Reading the interface of a minibinder for ATP synthase epsilon

The surface this binder covered was mostly beta sheet, with a hydrophobic middle and charged residues around the rim. It belonged to the ATP synthase epsilon chain from Actinomycetota.

Target sequence: MAAAPMHIEVVSAESHVLSADVTEVYARSVEGEIGILAGHQPAVIALDIAPVRVVLADGTSQRIAVHRGTLFVDQEGQVILLADIAELESEIDPERARKKRADLEQRLEQGEDELLRASLAKQNVRLQVVDDAPTADA

Starting binder, 80 residues: QYYSFLGNPKMMKRLLKLIKRYFSRPDDGEDARRKLEILDEIRRHLRKMNKNGIISKENFKEFIKAYKELRKKLKEVIKQ

A model of the two together, with the target as the first chain:
């Protein structure tokens, strides 16, 4: 018996990123890896800076680069993800993200800067999403 | 299309109900401290969303009312 569908809404500071029926949600909380399936008790979970993976009702998978997110689960299978940045895997250009990361790392060698650190963290999570395959230097 | 999740009053009320339930009952001071951090992060997200038109001013004000009460309660538990 397959799990009943849940519904996820992914909302960033700038847009509604995804609205979909899903059977599974995988994320990394600040306390460890978590998986959300139908019947999960209500929860509010602080997410680490890491990819979120959802399994859509049609069986396909999507990965989302999430930076500073909070995940909500209610009793009826509604999942809500609020985040500063949430980008679908298909929206990320890996070569541009690598180039930006290298530039930011070079700038940070010249002095610590909170805005540069935040921008670097953004590139790192983008690259985690697209570099999920074994070839880390592609 | 007219349906934005956080612009829908029914969906915003569901979110607020979950927030109130989750944040009103910390287990101890350490749990209250963790919850306060999460609550402040939620406020930060919703404030940015309100500025960008993702949620309405009315829905944001309703959240802020609850936020102030919950934050006060959490701080009292932390103090004890």
């Amino acid at each position: 018996m397959a799990a009943a569908p849940m519904h996820i809404e992914v909302v960033s500071a700038e847009s509604h990123v995804l609205s979909a029926d899903v059977t599974e949600v995988y994320a990394r909380s600040v306390e460890g890896e978590i998986g959300i399936l139908a019947g999960h008790q209500p929860a509010v979970i602080a997410l680490d800076i890491a990819p979120v993976r959802v399994v859509l009702a049609d069986g396909t998978s999507q990965r989302i680069a999430v930076h500073r997110g909070t995940l909500f689960v209610d009793q009826e299978g509604q999942v809500i993800l609020l985040a500063d940045i949430a980008e679908l895997e298909s929206e990320i250009d890996p070569e541009r993200a690598r180039k930006k990361r290298a530039d930011l790392e070079q700038r940070l060698e010249q002095g610590e800067d909170e805005l540069l650190r935040a921008s670097l963290a953004k590139q790192n999570v983008r690259l985690q999403v697209v570099d999920d395959a074994p070839t880390a230097d592609a | 299309q007219y349906y934005s999740f956080l612009g829908n009053p029914k969906m915003m009320k569901r979110l607020l109900k979950l927030i109130k339930r989750y944040f009103s009952r910390p287990d101890d001071g350490e749990d209250a401290r963790r919850k306060l951090e999460i609550l402040d992060e939620i406020r930060r997200h919703l404030r940015k969303m309100n500025k960008n038109g993702i949620i309405s001013k009315e829905n944001f004000k309703e959240f802020i009312k609850a936020y102030k009460e919950l934050r006060k309660k959490l701080k009292e538990v932390i103090k004890q």

Every structure and binding outcome here came from computation, and none was measured.

The binder's first helix lay across target V44, F72 and I80, and its second ran past target T70, L82 and D84. Each mutant was compared with the current lead, initially the starting design. Mutations are always in the binder, and target residues are labelled as such.

We begin with S4Q+F5L+Y22F+E41Q. S4 had no stable partner, while loop residue F5 rested on target E9, H16, Q78 and I80. Y22 hydrogen-bonded to the backbone of target V44, and E41 paired with target R68. The prediction marked this mutant as affinity-reducing. L5 only grazed target H16, F22 lay on target A43 and V44, and Q41 hydrogen-bonded to target G69 and T70. Lost ring packing and salt bridges, including binder R44's to target D84, may have outweighed the new bonds.

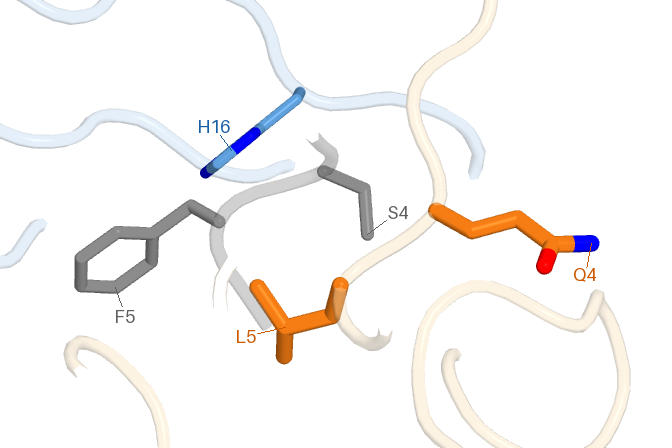
F5L and S4Q near target H16, with old side chains gray, new ones orange and target residues blue. In every panel, a dashed line is a polar contact in that particular model; a bond that most other predictions lack is treated as absent in the text.

Next came S4L+F5L+L6I+R14E. Alongside S4 and F5, this changed L6, which brushed target L82, and R14, which formed salt bridges to target D74 and E76 from the first helix. The computed outcome was strongly negative for binding. No reliable pose emerged. A glutamate facing acidic residues could have been repelled, though the loop mutations may also have mattered.

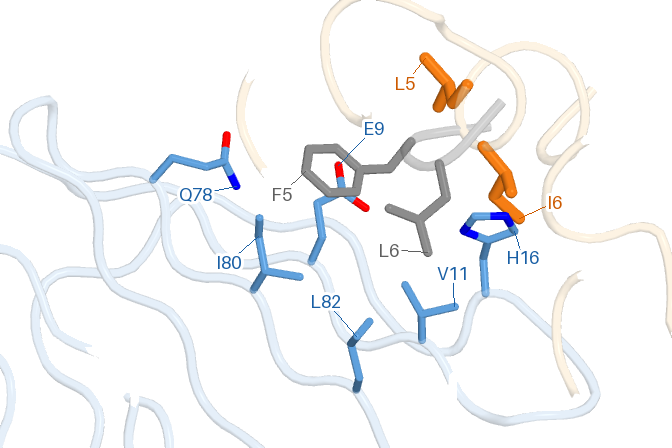
F5L and L6I overlaid near target E9, V11, H16, Q78, I80 and L82.

In Y3E+E41Q+R43Y+M49W, Y3 and R43 had no steady partners, E41 paired with target R68, and second-helix M49 nestled against target V11, S12, A13 and L82. Predicted binding was far weaker than the current lead's. The model could not place it confidently. Tryptophan may have been too bulky for the methionine's site.

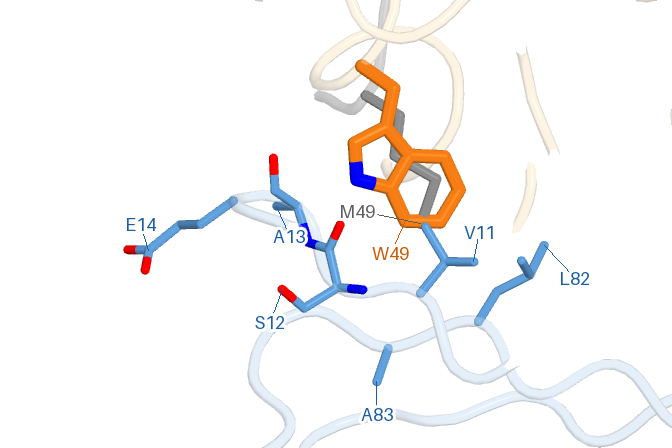
M49W beside target V11, S12, A13, E14, L82 and A83.

M11R+F23N+R34M+E41D altered M11 and R34, which skimmed target Q78 and E31 respectively, along with F23, which lay on target V44, and again E41. It was predicted to reduce affinity sharply. With no dependable pose, I can only suggest that asparagine removed hydrophobic cover, or that aspartate fell short of target R68.

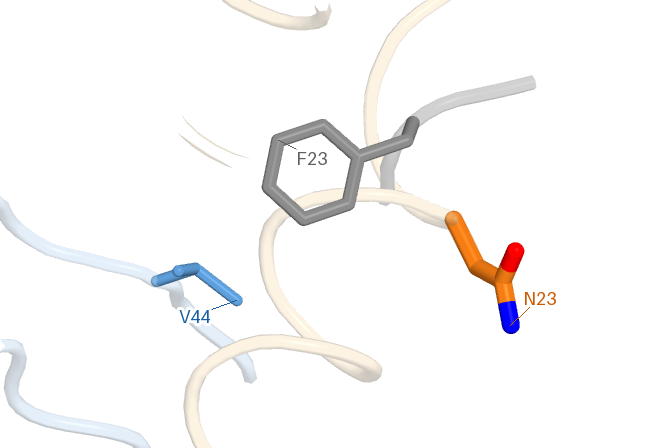
F23N overlaid beside target V44.

I42L changed a second-helix residue that sat on target T70 and F72. Computed against the current lead, it came out negative for binding. Leucine kept target F72 but lost T70, while binder F23 lost target V44, and binder H45 and L46 lost target L82. Since these side chains are isomers, branching probably mattered to how the helices settled.

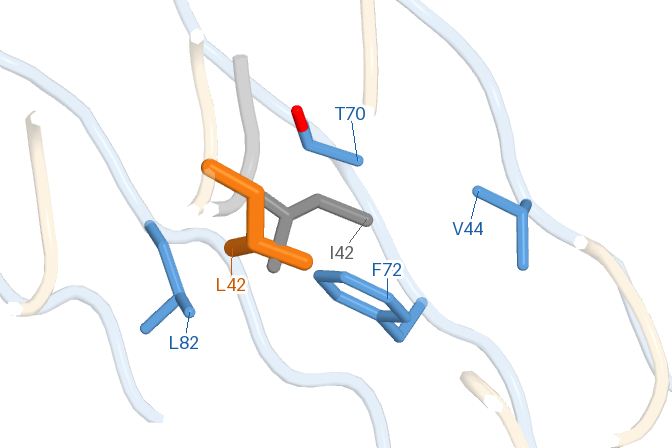
I42L among target V44, T70, F72 and L82.

L15M+R34Q+I38F+E41M involved L15, which rested on target F72 and I80, and I38, which touched target A46, plus R34 and E41. Modelled binding was weaker. M15 traded target I80 for L82, and F38 spread over target V44, I45, A46 and T70. However, the salt bridges from binder positions 41 and 44 disappeared, and binder I42 left target F72. The wider packing apparently did not compensate.

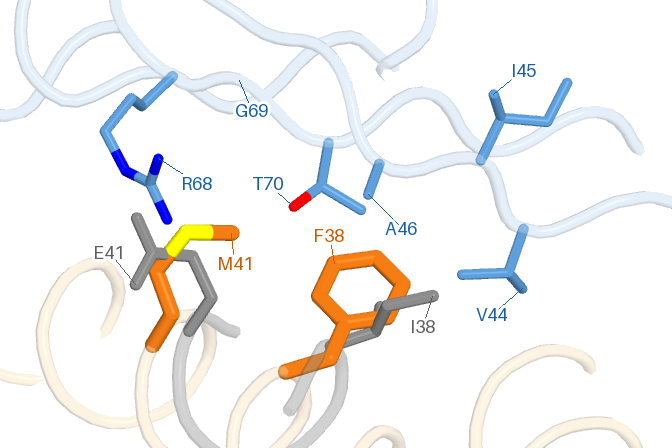
I38F and E41M with target V44, I45, A46, R68, G69 and T70.

S4A+L18T+D27K+M49W combined the non-contacting S4 and D27 with M49 and with L18, which lay on target V44 and F72 from the first helix. The prediction was a large loss of affinity. No convincing complex formed. Threonine is smaller and more polar than leucine, but its effect could not be separated from the tryptophan's.

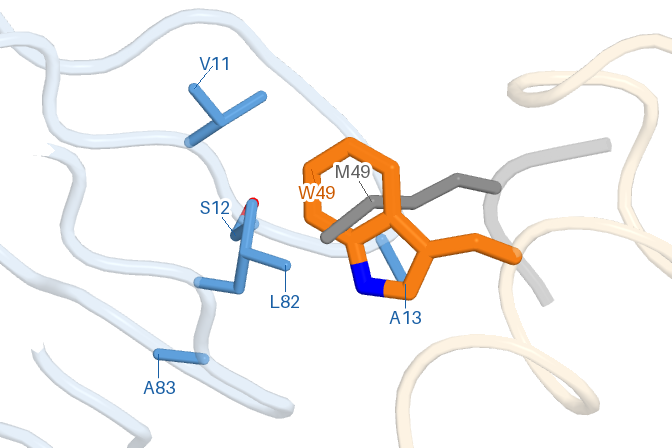
M49W against target V11, S12, A13, L82 and A83.

F5Y+R34H+I42L+M49S revisited F5 near target I80, R34 near target E31, I42 on target T70 and F72, and M49 on target V11 and L82. The calculation came out heavily against binding. The pose was uncertain. I42L had already hurt alone, and serine may have left the methionine's space unfilled.

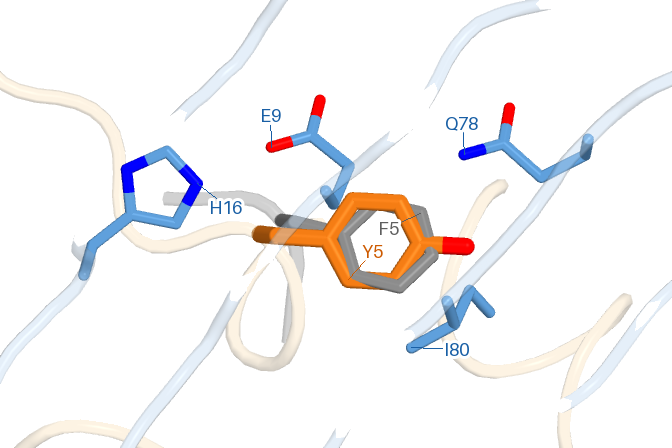
F5Y near target E9, H16, Q78 and I80.

Y22V replaced the first-helix tyrosine that packed against target V44 and hydrogen-bonded to its backbone. Predicted binding was stronger, and this became the current lead. Valine kept the packing without the bond. Binder L18 now reached target P42 and binder H45 bonded to target T70, although binder L46 left target L82. Removing the ring may have let the helices seat better.

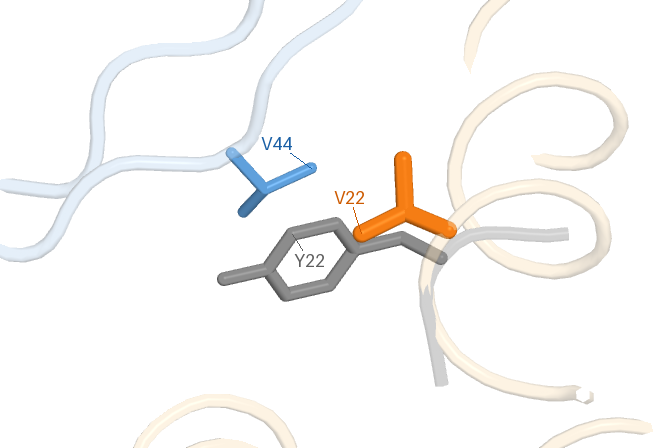
Y22V beside target V44.

On that background came G7R+M11I+L15I+R21Y. G7 had no lasting contact, M11 now lay on target Q78 and I80, L15 touched target F72, and R21 hydrogen-bonded to target Q75. This set was predicted to enhance affinity, and all of it passed into the current lead. I15 covered target F72 and I80, Y21 rested on target P42, and binder F5 gained target Q78, while R7 and I11 made no steady contact. Better hydrophobic fit was plausible, but no single mutation could claim the credit.

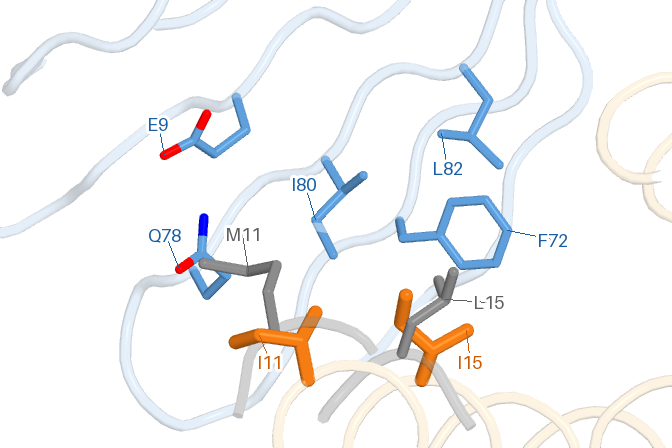
L15I and M11I near target E9, F72, Q78, I80 and L82.

In Q1K+R14F+F23W+L46A, Q1 was free, R14 paired with target D74, F23 touched target V44, and L46 again touched target L82. The computed outcome was unfavorable for binding. F14 lay on target D74, Q78 and I80 without a salt bridge, and binder F5 lost those last two residues and target E9. W23 kept target V44, but A46 lost contact. Losing both charge pairing and packing probably contributed.

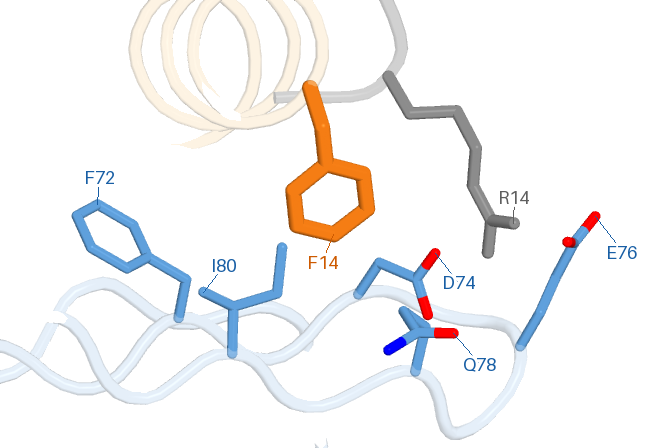
R14F with target F72, D74, E76, Q78 and I80.

L18F changed a leucine by then surrounded by target P42, V44, F72 and V73. Against the current lead, predicted binding was much weaker. Phenylalanine touched target P42 and D74, abandoning the rest of that hydrophobic hollow. The rigid ring apparently did not fit where leucine had.

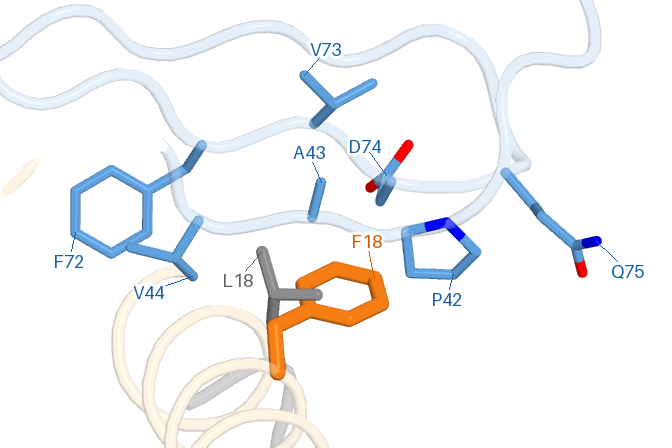
L18F among target P42, A43, V44, F72, V73, D74 and Q75.

Q1S+E41N+H45I+M49W altered Q1, E41, M49 and second-helix H45. That histidine hydrogen-bonded to target T70, D84 and the R68 backbone, and packed against target L82 and A83. The model rated this mutant strongly affinity-reducing. It gave no trustworthy pose. Isoleucine cannot make those side-chain bonds, though the other mutations clouded the explanation.

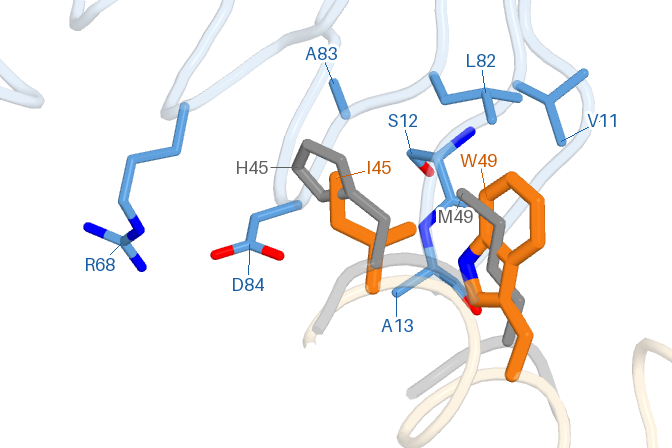
M49W and H45I near target V11, S12, A13, R68, L82, A83 and D84.

In L6V+R14K+Y21E+V22L, L6 touched target V11, R14 paired with target D74, Y21 lay on target P42, and V22 met target A43 and V44. Computed binding was essentially flat, so the current lead stayed. K14 bridged to target D74 and E76, and L22 touched target P42 and A43. V6 and E21 lost contact, and binder F5 and L18 shed some packing. Gains and losses may have cancelled.

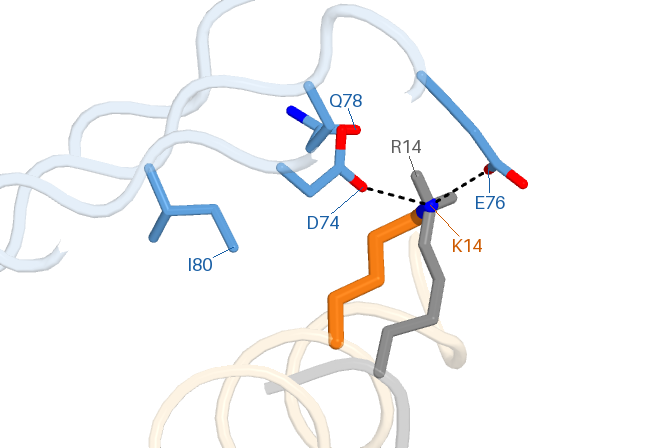
R14K with target D74, E76, Q78 and I80.

Q1L+L18F+I38F+I54H changed Q1, L18 in its hollow, I38 on target A46, and loop residue I54 on target E14 and S15. Binding was predicted to be far weaker. The binder could not be placed reliably, and L18F, already damaging alone, may have been sufficient cause.

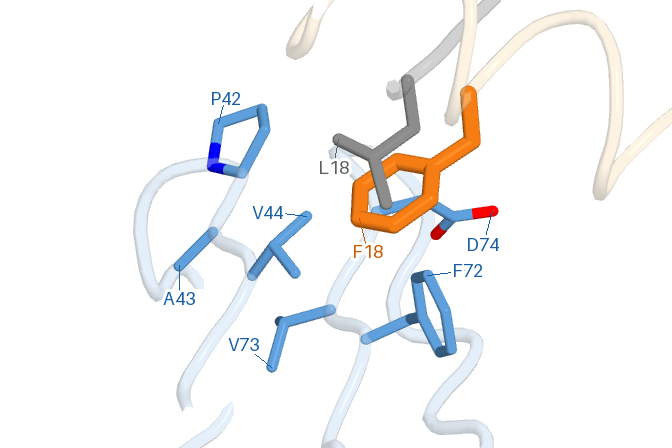
L18F beside target P42, A43, V44, F72, V73 and D74.

In Y2S+Y21F+R44Q+N52Q, Y2 was free and Y21 lay on target P42. In the second helix, R44 paired with target D84 despite the nearby positive charge of target R68, and N52 hydrogen-bonded to the backbone of target A13. The prediction showed a steep drop in affinity. F21 kept its packing, but Q44 lost the salt bridge and Q52 merely brushed target A13. Those polar links were the likeliest losses to matter, though neither was tested alone.

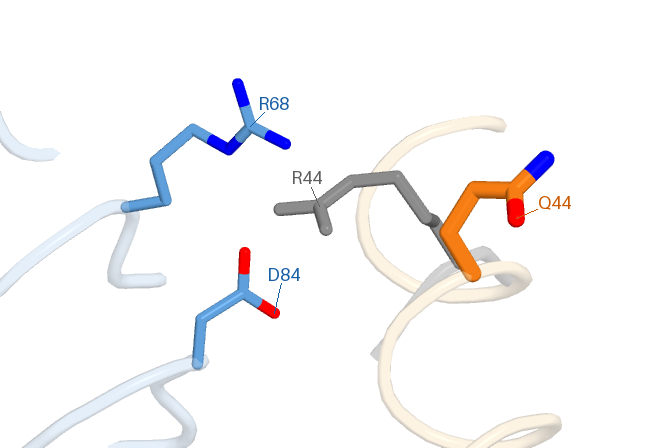
R44Q near target R68 and D84.

L6W+L18F+R44W+H45Q changed L6 on target V11, L18 in its hollow, and R44 and H45, which both engaged target D84. The computed outcome was markedly negative for binding. No credible pose was found. L18F was again a suspect, perhaps compounded by disruption around target D84.

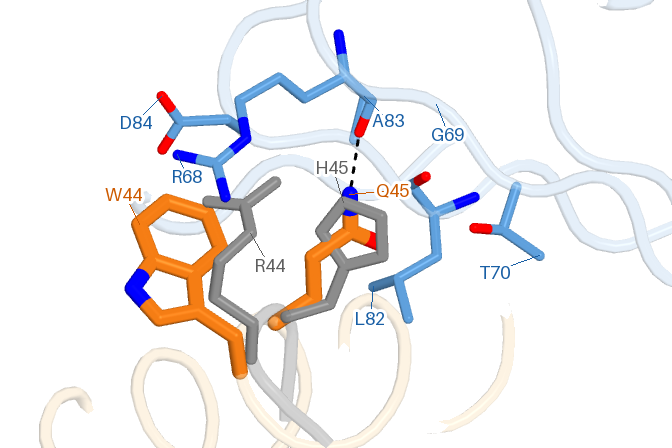
H45Q and R44W with target R68, G69, T70, L82, A83 and D84.

The best design overall was therefore G7R+M11I+L15I+R21Y+Y22V, with a confidently modelled interface and far stronger predicted binding than the start.

Final sequence: QYYSFLRNPKIMKRILKLIKYVFSRPDDGEDARRKLEILDEIRRHLRKMNKNGIISKENFKEFIKAYKELRKKLKEVIKQ

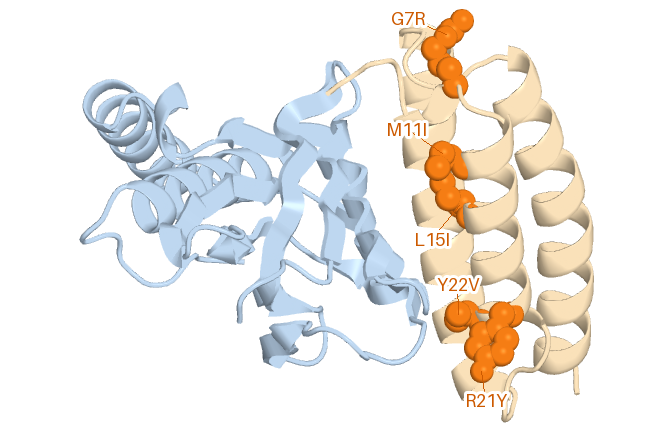
The final complex, with the target pale blue, the binder pale orange and the changed side chains as orange spheres.

So what did this target want? The predictions favored well-fitting aliphatic side chains over target P42, V44, F72 and I80. Single mutations supported binder L18 over phenylalanine, I42 over leucine, and V22 over tyrosine. Binder I15 and Y21 suited the same patch, though they arrived with other mutations.

The remaining evidence came from combined mutations and was less certain. It favored a positive charge at binder position 14 facing target D74, an acid at 41 facing target R68, and arginine at 44 facing target D84. It also favored keeping binder H45 and N52 for hydrogen bonds, and F5, F23, L46 and M49 for packing. The predictions argued against aromatic rings at binder positions 18 and 22, against replacing M49 with tryptophan or serine, and against trading the rim's salt bridges for extra hydrophobic contact.